Designing a minibinder against a Streptococcus bacteriocin immunity protein

The target, a bacteriocin immunity protein from Streptococcus: MLPKVDHEEKALNLLYDLILNPEVSQAERDLLVEAKNLIEKGDDILPVFNRLLGQLRPFVINRSMTKPVSDFYLKAMTRPASDQKFWGLIYAAWIFSMK

The starting binder: STEKEKRRREAVRIVRAVIKNVEYALRQLIKAIEAGDGKLARKDLRDFIQAIEDLAYTVLLLIIRAEEDEN

In silico complex, binder last:
Amino acid sequence: MLPKVDHEEKALNLLYDLILNPEVSQAERDLLVEAKNLIEKGDDILPVFNRLLGQLRPFVINRSMTKPVSDFYLKAMTRPASDQKFWGLIYAAWIFSMK
Amino acid sequence: STEKEKRRREAVRIVRAVIKNVEYALRQLIKAIEAGDGKLARKDLRDFIQAIEDLAYTVLLLIIRAEEDEN
Repeated sequence: MLPKVDHEEKALNLLYDLILNPEVSQAERDLLVEAKNLIEKGDDILPVFNRLLGQLRPFVINRSMTKPVSDFYLKAMTRPASDQKFWGLIYAAWIFSMK
Repeated sequence: STEKEKRRREAVRIVRAVIKNVEYALRQLIKAIEAGDGKLARKDLRDFIQAIEDLAYTVLLLIIRAEEDEN
């Protein structure tokens, strides 16, 4: 019994779905690509996503956050703080953005 | 009657989830202070500050989305 999908794969799939969404702005896409590259390089998923979420805050202030990214952002904020595996929230955000 | 009410309830649910994260982070900080572990308390303080920032930006984003839904 081996996992068929791991946290890295789910995190990358989420990022790819956002990156390929035509509604996402280029400035947002650049940040998402940076996060994807860090995970592919082997960086820990949770710190990468926490950094990404912080990098997205100016888009809230500037009212420039696109709907797909805002859906992702809000979903990520509902994660339980005690959850040591962030992928559950990432996966839920991915499913939510696909609907 | 209910679409605005549904959106308001979802926004409240999201804010409550982030508030629980703030409460958790504060509780961890208090535990570290009681244990006398200065290194752990510094990490828990950073986590608490981040949780506060998450709450502020979440509320702001929800306000902005509510304004945009009135287009």

None of these binders has been made or tested; every structure and binding effect is a prediction.

1. The short version for D54V with T58Y: likely much worse binding. In the starting design, Asp54 on binder helix 2 forms salt bridges with target Arg57 and Arg79, while binder Thr58 just grazes target Tyr73, Leu74 and Met77. The variant has no reliable placement. Valine cannot pair with arginine, and tyrosine may be too bulky, but we cannot separate the two.

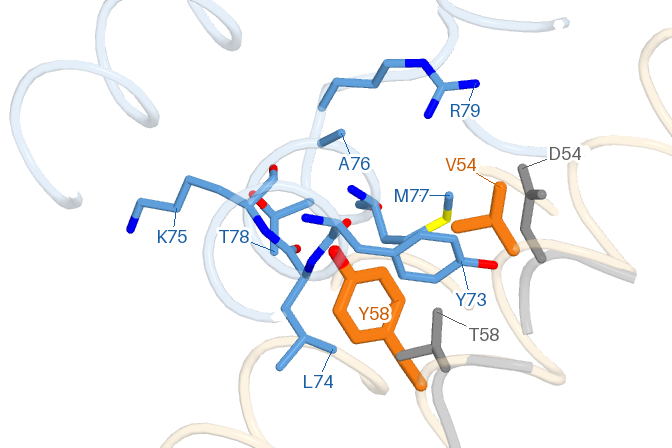
D54V and T58Y laid onto the earlier pose near target Tyr73 through Arg79, with old side chains gray, new ones orange and target residues blue. Each close-up shows one of several predicted models, with close polar atoms joined by dashes; some don't hold up in repeat predictions, and the text doesn't count them.

2. If the binder takes on Q50Y and L61M, its engagement with the target will likely be impaired. Position 50 is peripheral either way. Binder Leu61, however, nestles among target Val60, Met65, Ser70, Tyr73 and Leu74, and methionine loses Met65 and Tyr73. A flexible chain may fill this largely hydrophobic patch less well.

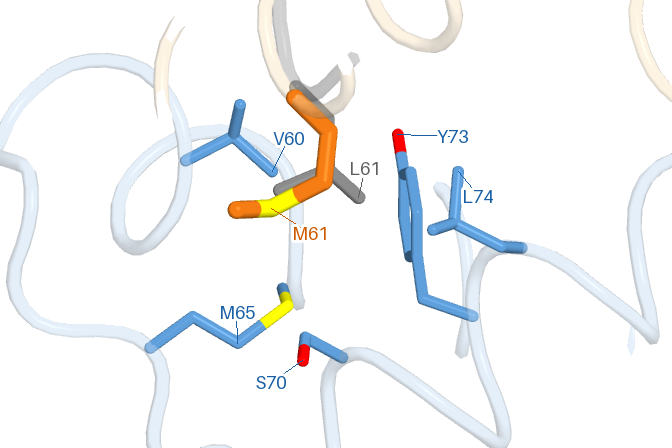
L61M with target Val60, Met65, Ser70, Tyr73 and Leu74.

3. Predicted binding strength for the Y57H, L61R variant is far lower than for the working design, which is still our starting sequence. Binder Tyr57 lies against target Arg57, Val60 and Ile61, next to the patch that binder Leu61 fills. With both swapped, no dependable complex emerges. Burying a charged arginine among greasy side chains is a plausible cause.

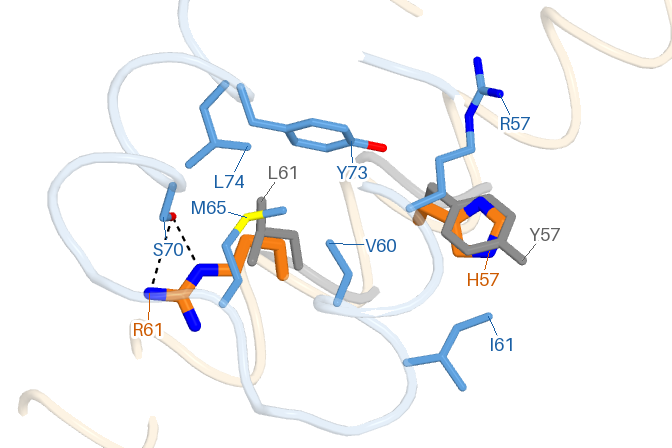
Y57H and L61R with target Arg57, Val60, Ile61, Tyr73 and Leu74.

4. The I14Y, N21V variant is predicted to bind less tightly than the working design. We are now on binder helix 1, where Asn21 hydrogen-bonds to the target backbone at Arg79 and Ala81. Valine has no polar group to hold that loop. Meanwhile, binder Tyr14 leaves target Thr78, which isoleucine touched, for Leu74 and Lys75.

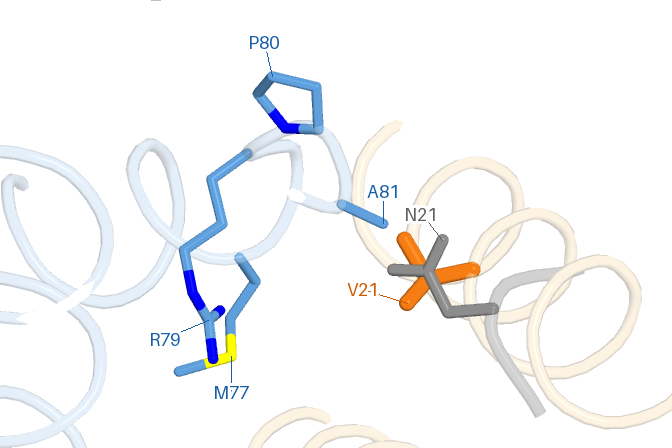
N21V with target Met77, Arg79, Pro80 and Ala81.

5. The predicted effect of Y57A with I64T is that binding gets neither stronger nor weaker. Binder Ala57 still reaches target Arg57 and Val60, trading Ile61 for Tyr73. Binder Thr64 gives up most of isoleucine's contact with target Val60 and Arg63. A new hydrogen bond from binder Asp54 to target Tyr73 may compensate. The working design stays unchanged.

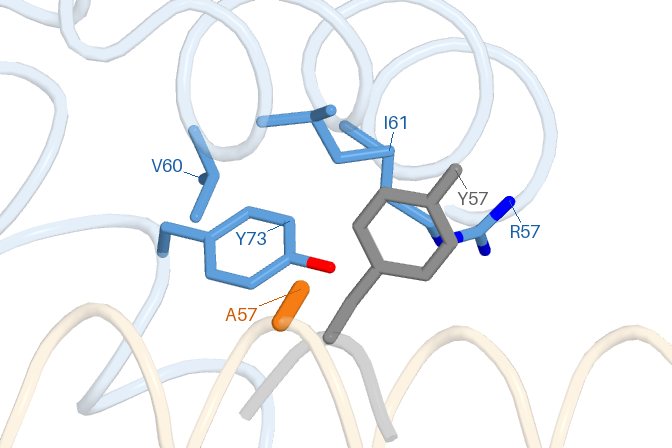
Y57A with target Arg57, Val60, Ile61 and Tyr73.

6. For L61W with E68K, the short version is likely much worse binding. Binder Glu68 has no lasting contact with the target, whereas Leu61 is surrounded by it. The variant finds no convincing pose, and the natural suspicion is that tryptophan is too large for the space between target Val60 and Leu74.

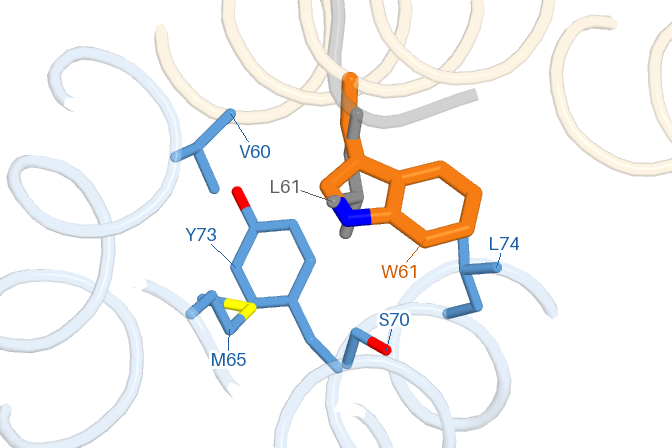
L61W with target Val60, Met65, Ser70, Tyr73 and Leu74.

7. With I14S and A17I, the binder's engagement will likely be impaired. Both binder positions rest against target Thr78. Serine nearly lets go of it, while the larger isoleucine finds no additional partner. Farther away, binder Leu61 loses target Met65 and Tyr73, so the helices may be seated a little differently.

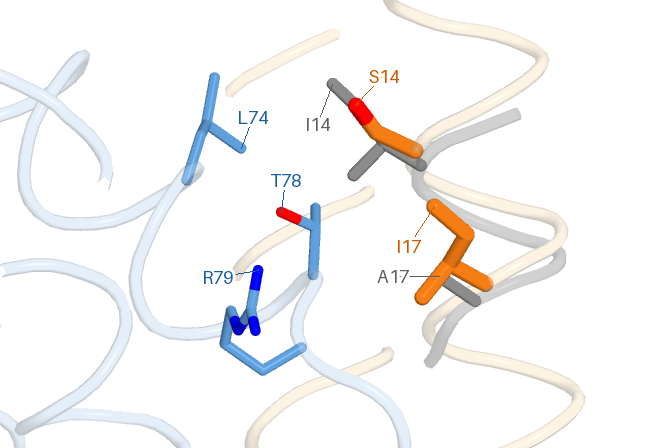
I14S and A17I with target Leu74, Thr78 and Arg79.

8. Modelled binding strength for the A17L, E53H variant is lower than for the working design. Binder Leu17 touches target Thr78, just as alanine does. The clearer change is on helix 2, where binder Glu53 had a salt bridge to target Arg57. Histidine, usually neutral, only brushes that arginine, which may account for the loss.

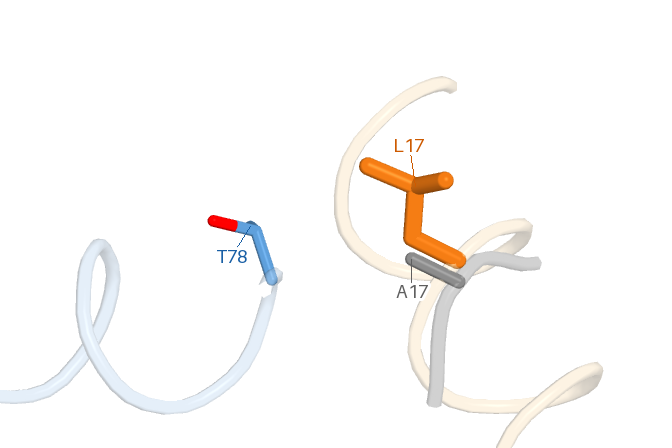
A17L with target Thr78.

9. The complex with the D54E, L60F variant is expected to be weaker than with the working design. Binder Glu54 keeps the salt bridges to target Arg57 and Arg79, but binder Phe60 loses leucine's contact with target Ile61. Binder Asn21 also drops its hydrogen bond to target Ala81. Perhaps the larger side chains disturb the fit even with the charges paired.

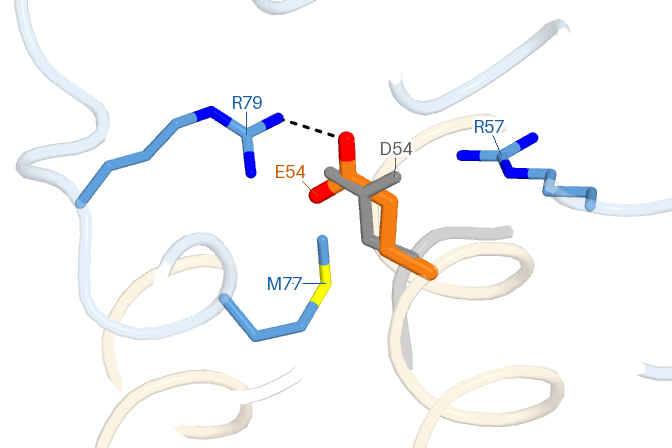
D54E with target Arg57, Met77 and Arg79.

10. The effect of I14K with R65N is predicted to be weaker binding. Binder Lys14 still reaches target Thr78 and adds Leu74. Binder Arg65, despite the nearby positive charge of target Lys67, made a salt bridge to Asp71 and a hydrogen bond to Ser70. The shorter, neutral asparagine makes neither, which seems the likelier cost.

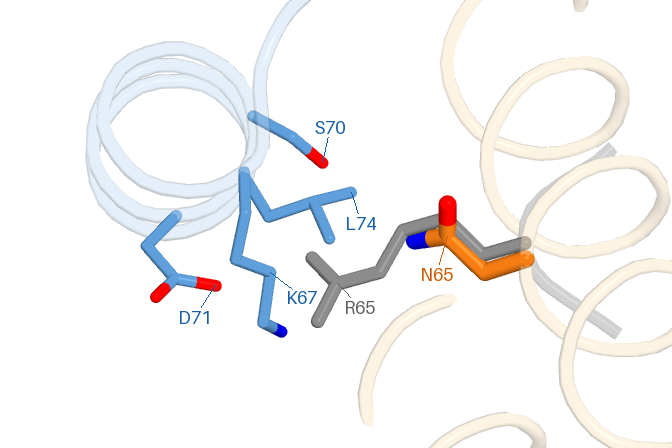
R65N with target Lys67, Ser70, Asp71 and Leu74.

11. The short version for E53D, D54E, Y57V and T58R together: likely worse binding. The binder shifts. Its Asp53 keeps the salt bridge to target Arg57, and its Arg58 hydrogen-bonds to the target backbone at Tyr73 and Ala76. But binder Glu54 pairs with neither arginine, and helix 1 loses its hold on target Met77 and Thr78. The new bonds apparently do not repay that.

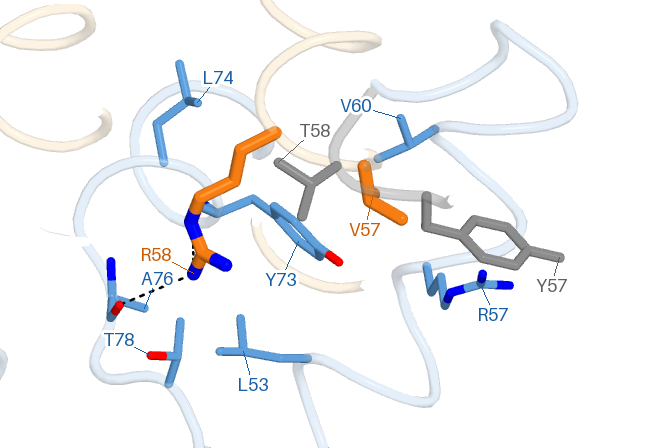
Y57V and T58R with target Arg57, Val60, Tyr73, Leu74 and Ala76.

12. If the binder takes on D54N and L61I, its engagement will likely be enhanced. Binder Asn54 exchanges aspartate's salt bridges for a hydrogen bond to target Arg57 and stays against Met77. Binder Ile61 keeps target Val60, Tyr73 and Leu74, while binder Tyr57 gains target Tyr73 and binder Thr58 settles onto target Leu74. Helix 2 may sit more snugly, though neither swap can claim the credit alone. This becomes the working design.

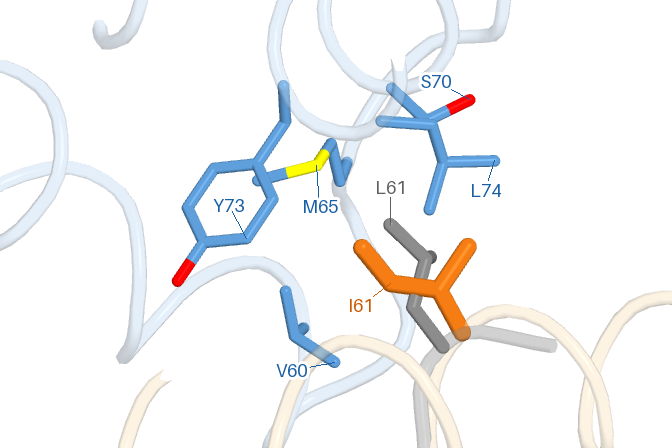
L61I with target Val60, Met65, Ser70, Tyr73 and Leu74.

13. Predicted binding strength for the E34K, A51Y, Y57F, E67R variant is higher than for the working design. Binder Tyr51 makes a new contact with target Ala81, Phe57 keeps tyrosine's partners, and Lys34 lies outside the interface. Binder Arg67 actually replaces a salt bridge to target Arg63 with a like-charge encounter. Added packing may outweigh that, but the swaps are not tried separately. We carry all four forward.

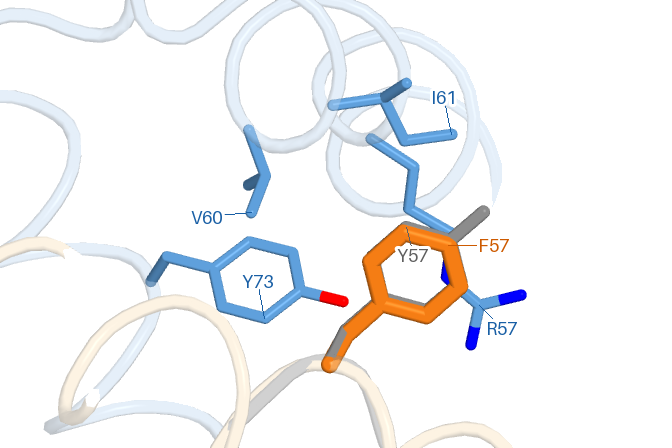
Y57F with target Arg57, Val60, Ile61 and Tyr73.

14. The I14M, Y24F, F57A, L62K variant is predicted to bind far less tightly than the working design. The binder changes position: its Phe24 meets target Leu89 and Ala92 instead of Ala81 and Ser82, and its Asn21 loses the backbone bond to target Arg79. Binder Ala57 lets go of target Val60 and Ile61. Alanine was tolerated in step 5, so the combination or the changed surroundings may be responsible.

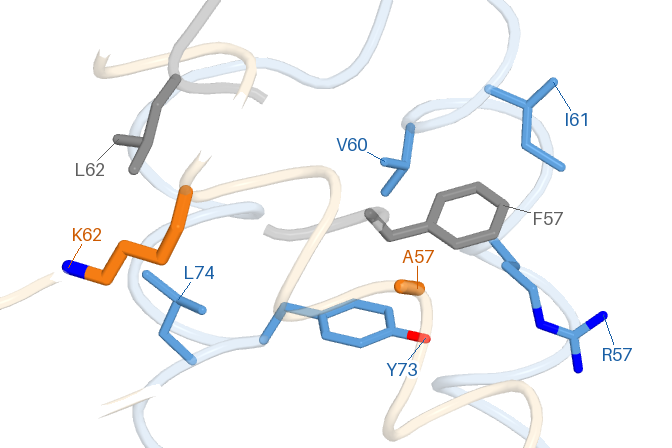
F57A and L62K with target Arg57, Val60, Ile61, Tyr73 and Leu74.

15. The effect of T2S with L40E is expected to be stronger binding. Neither binder position has a persistent contact with the target, before or after, so the interface does not explain this result. Both swaps join the working design.

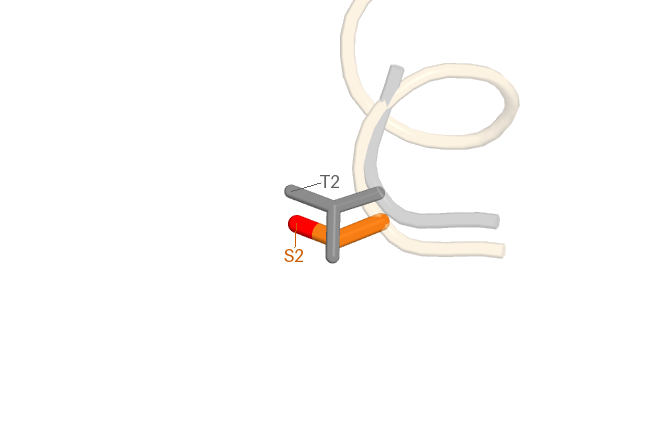
T2S, with no target residue near enough to be drawn.

16. For A17L, N54G, I61M and R65K, the short version is likely much worse binding. These binder positions touched target Thr78, Arg57, Val60 and Asp71, respectively, and the variant cannot be placed with any certainty. Glycine removes a hydrogen-bonding side chain and tends to loosen a helix. Leu17 and Met61 have also each appeared in variants predicted to be weaker.

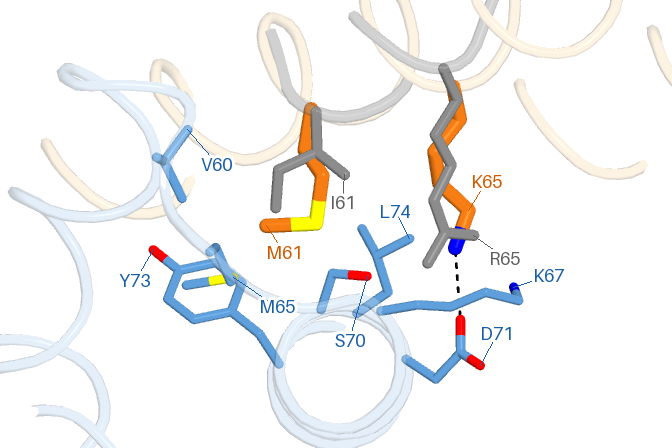
I61M and R65K with target Val60, Ser70, Asp71, Tyr73 and Leu74.

17. With N21Y, N54L, L62Y and R67Q, engagement will likely be severely impaired. In the working design, binder Asn21 hydrogen-bonds to the target backbone at Met77, Arg79 and Ala81, and binder Asn54 bonds to target Arg57. The variant yields no trustworthy pose. Replacing both compact amides with bulkier groups may matter more than the peripheral swaps at 62 and 67.

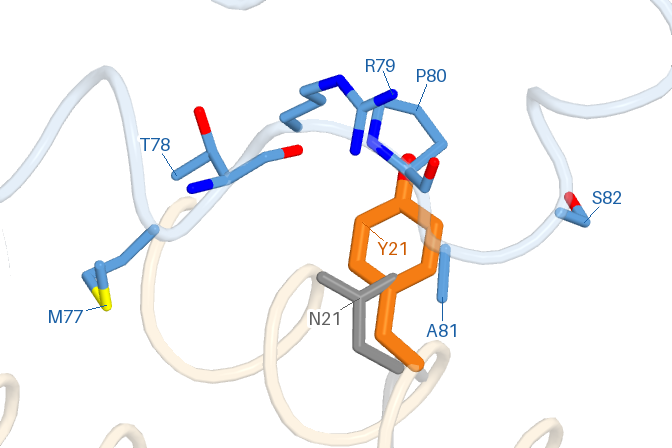
N21Y laid onto the earlier pose, beside target Met77 through Ser82.

18. Computed binding strength for the A17T, R67Y variant is far lower than for the working design. Binder Thr17 still touches target Thr78, Tyr67 merely skims target Arg63, and binder Ile14 loses target Leu74. Those modest changes hardly explain so large a drop, although every enlargement of binder Ala17 has accompanied a predicted loss.

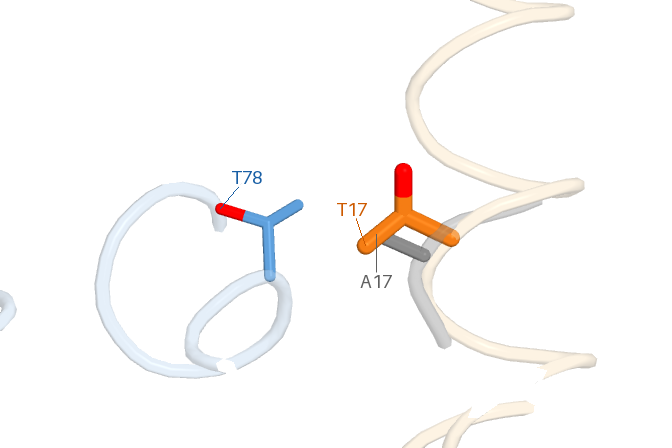
A17T with target Thr78.

19. The Y24K, F57Y variant is expected to bind far less tightly than the working design. Binder Tyr24 covered target Ala81 and Ser82, whereas lysine makes only glancing contact with Ala81. Binder Tyr57 keeps phenylalanine's partners except target Ile61. Since tyrosine served at 57 in earlier working designs, losing the ring at 24 is the more plausible cause.

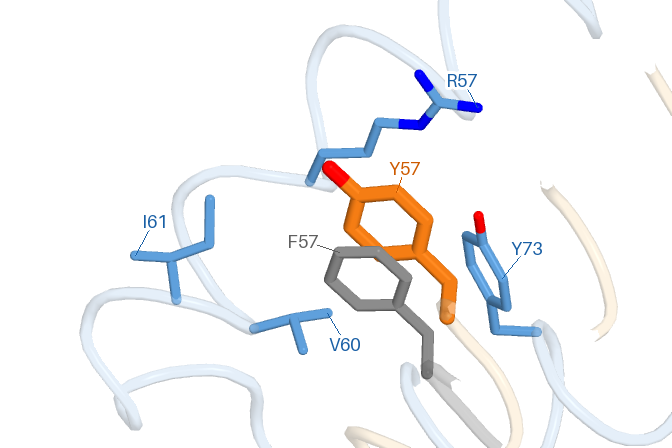
F57Y with target Arg57, Val60, Ile61 and Tyr73.

The best design overall comes from step 15 and carries T2S, E34K, L40E, A51Y, D54N, Y57F, L61I and E67R. It is predicted to bind far better than the start, with a confidently modelled interface.

Its sequence: SSEKEKRRREAVRIVRAVIKNVEYALRQLIKAIKAGDGKEARKDLRDFIQYIENLAFTVLILIIRAREDEN

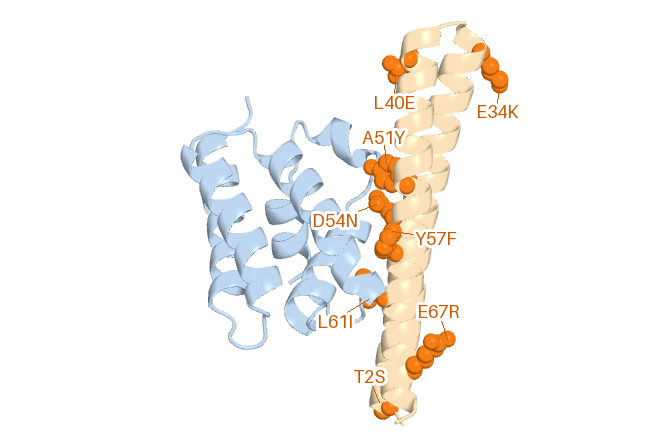
The final complex, with the target pale blue, the binder pale orange and side chains that differ from the start as orange spheres.

So what does this target want? Because the swaps came in groups, preferences at single positions are inferences. On binder helix 2, the predictions favor a medium-sized, branched hydrophobic residue at 61, against target Val60, Tyr73 and Leu74. Around it, the best design has Phe57 and Leu60, though position 57 shows some tolerance. The polar partners are binder Glu53 and Asn54 for target Arg57, and binder Arg65 for target Ser70 and Asp71.

On helix 1, the predictions favor Ile14, a small Ala17 and Val18 against target Met77 and Thr78. They favor Asn21 for hydrogen bonding to the target loop's backbone, and Tyr24 beside target Ala81, which binder Tyr51 also reaches from helix 2.

They argue against charge, great bulk or methionine at binder position 61, enlarging Ala17, giving up the asparagine at 21 or the tyrosine at 24, and placing a nonpolar residue at 54. Salt bridges alone are a poor guide: the starting ones at binder positions 54 and 67 both disappear on the way to better predicted binding.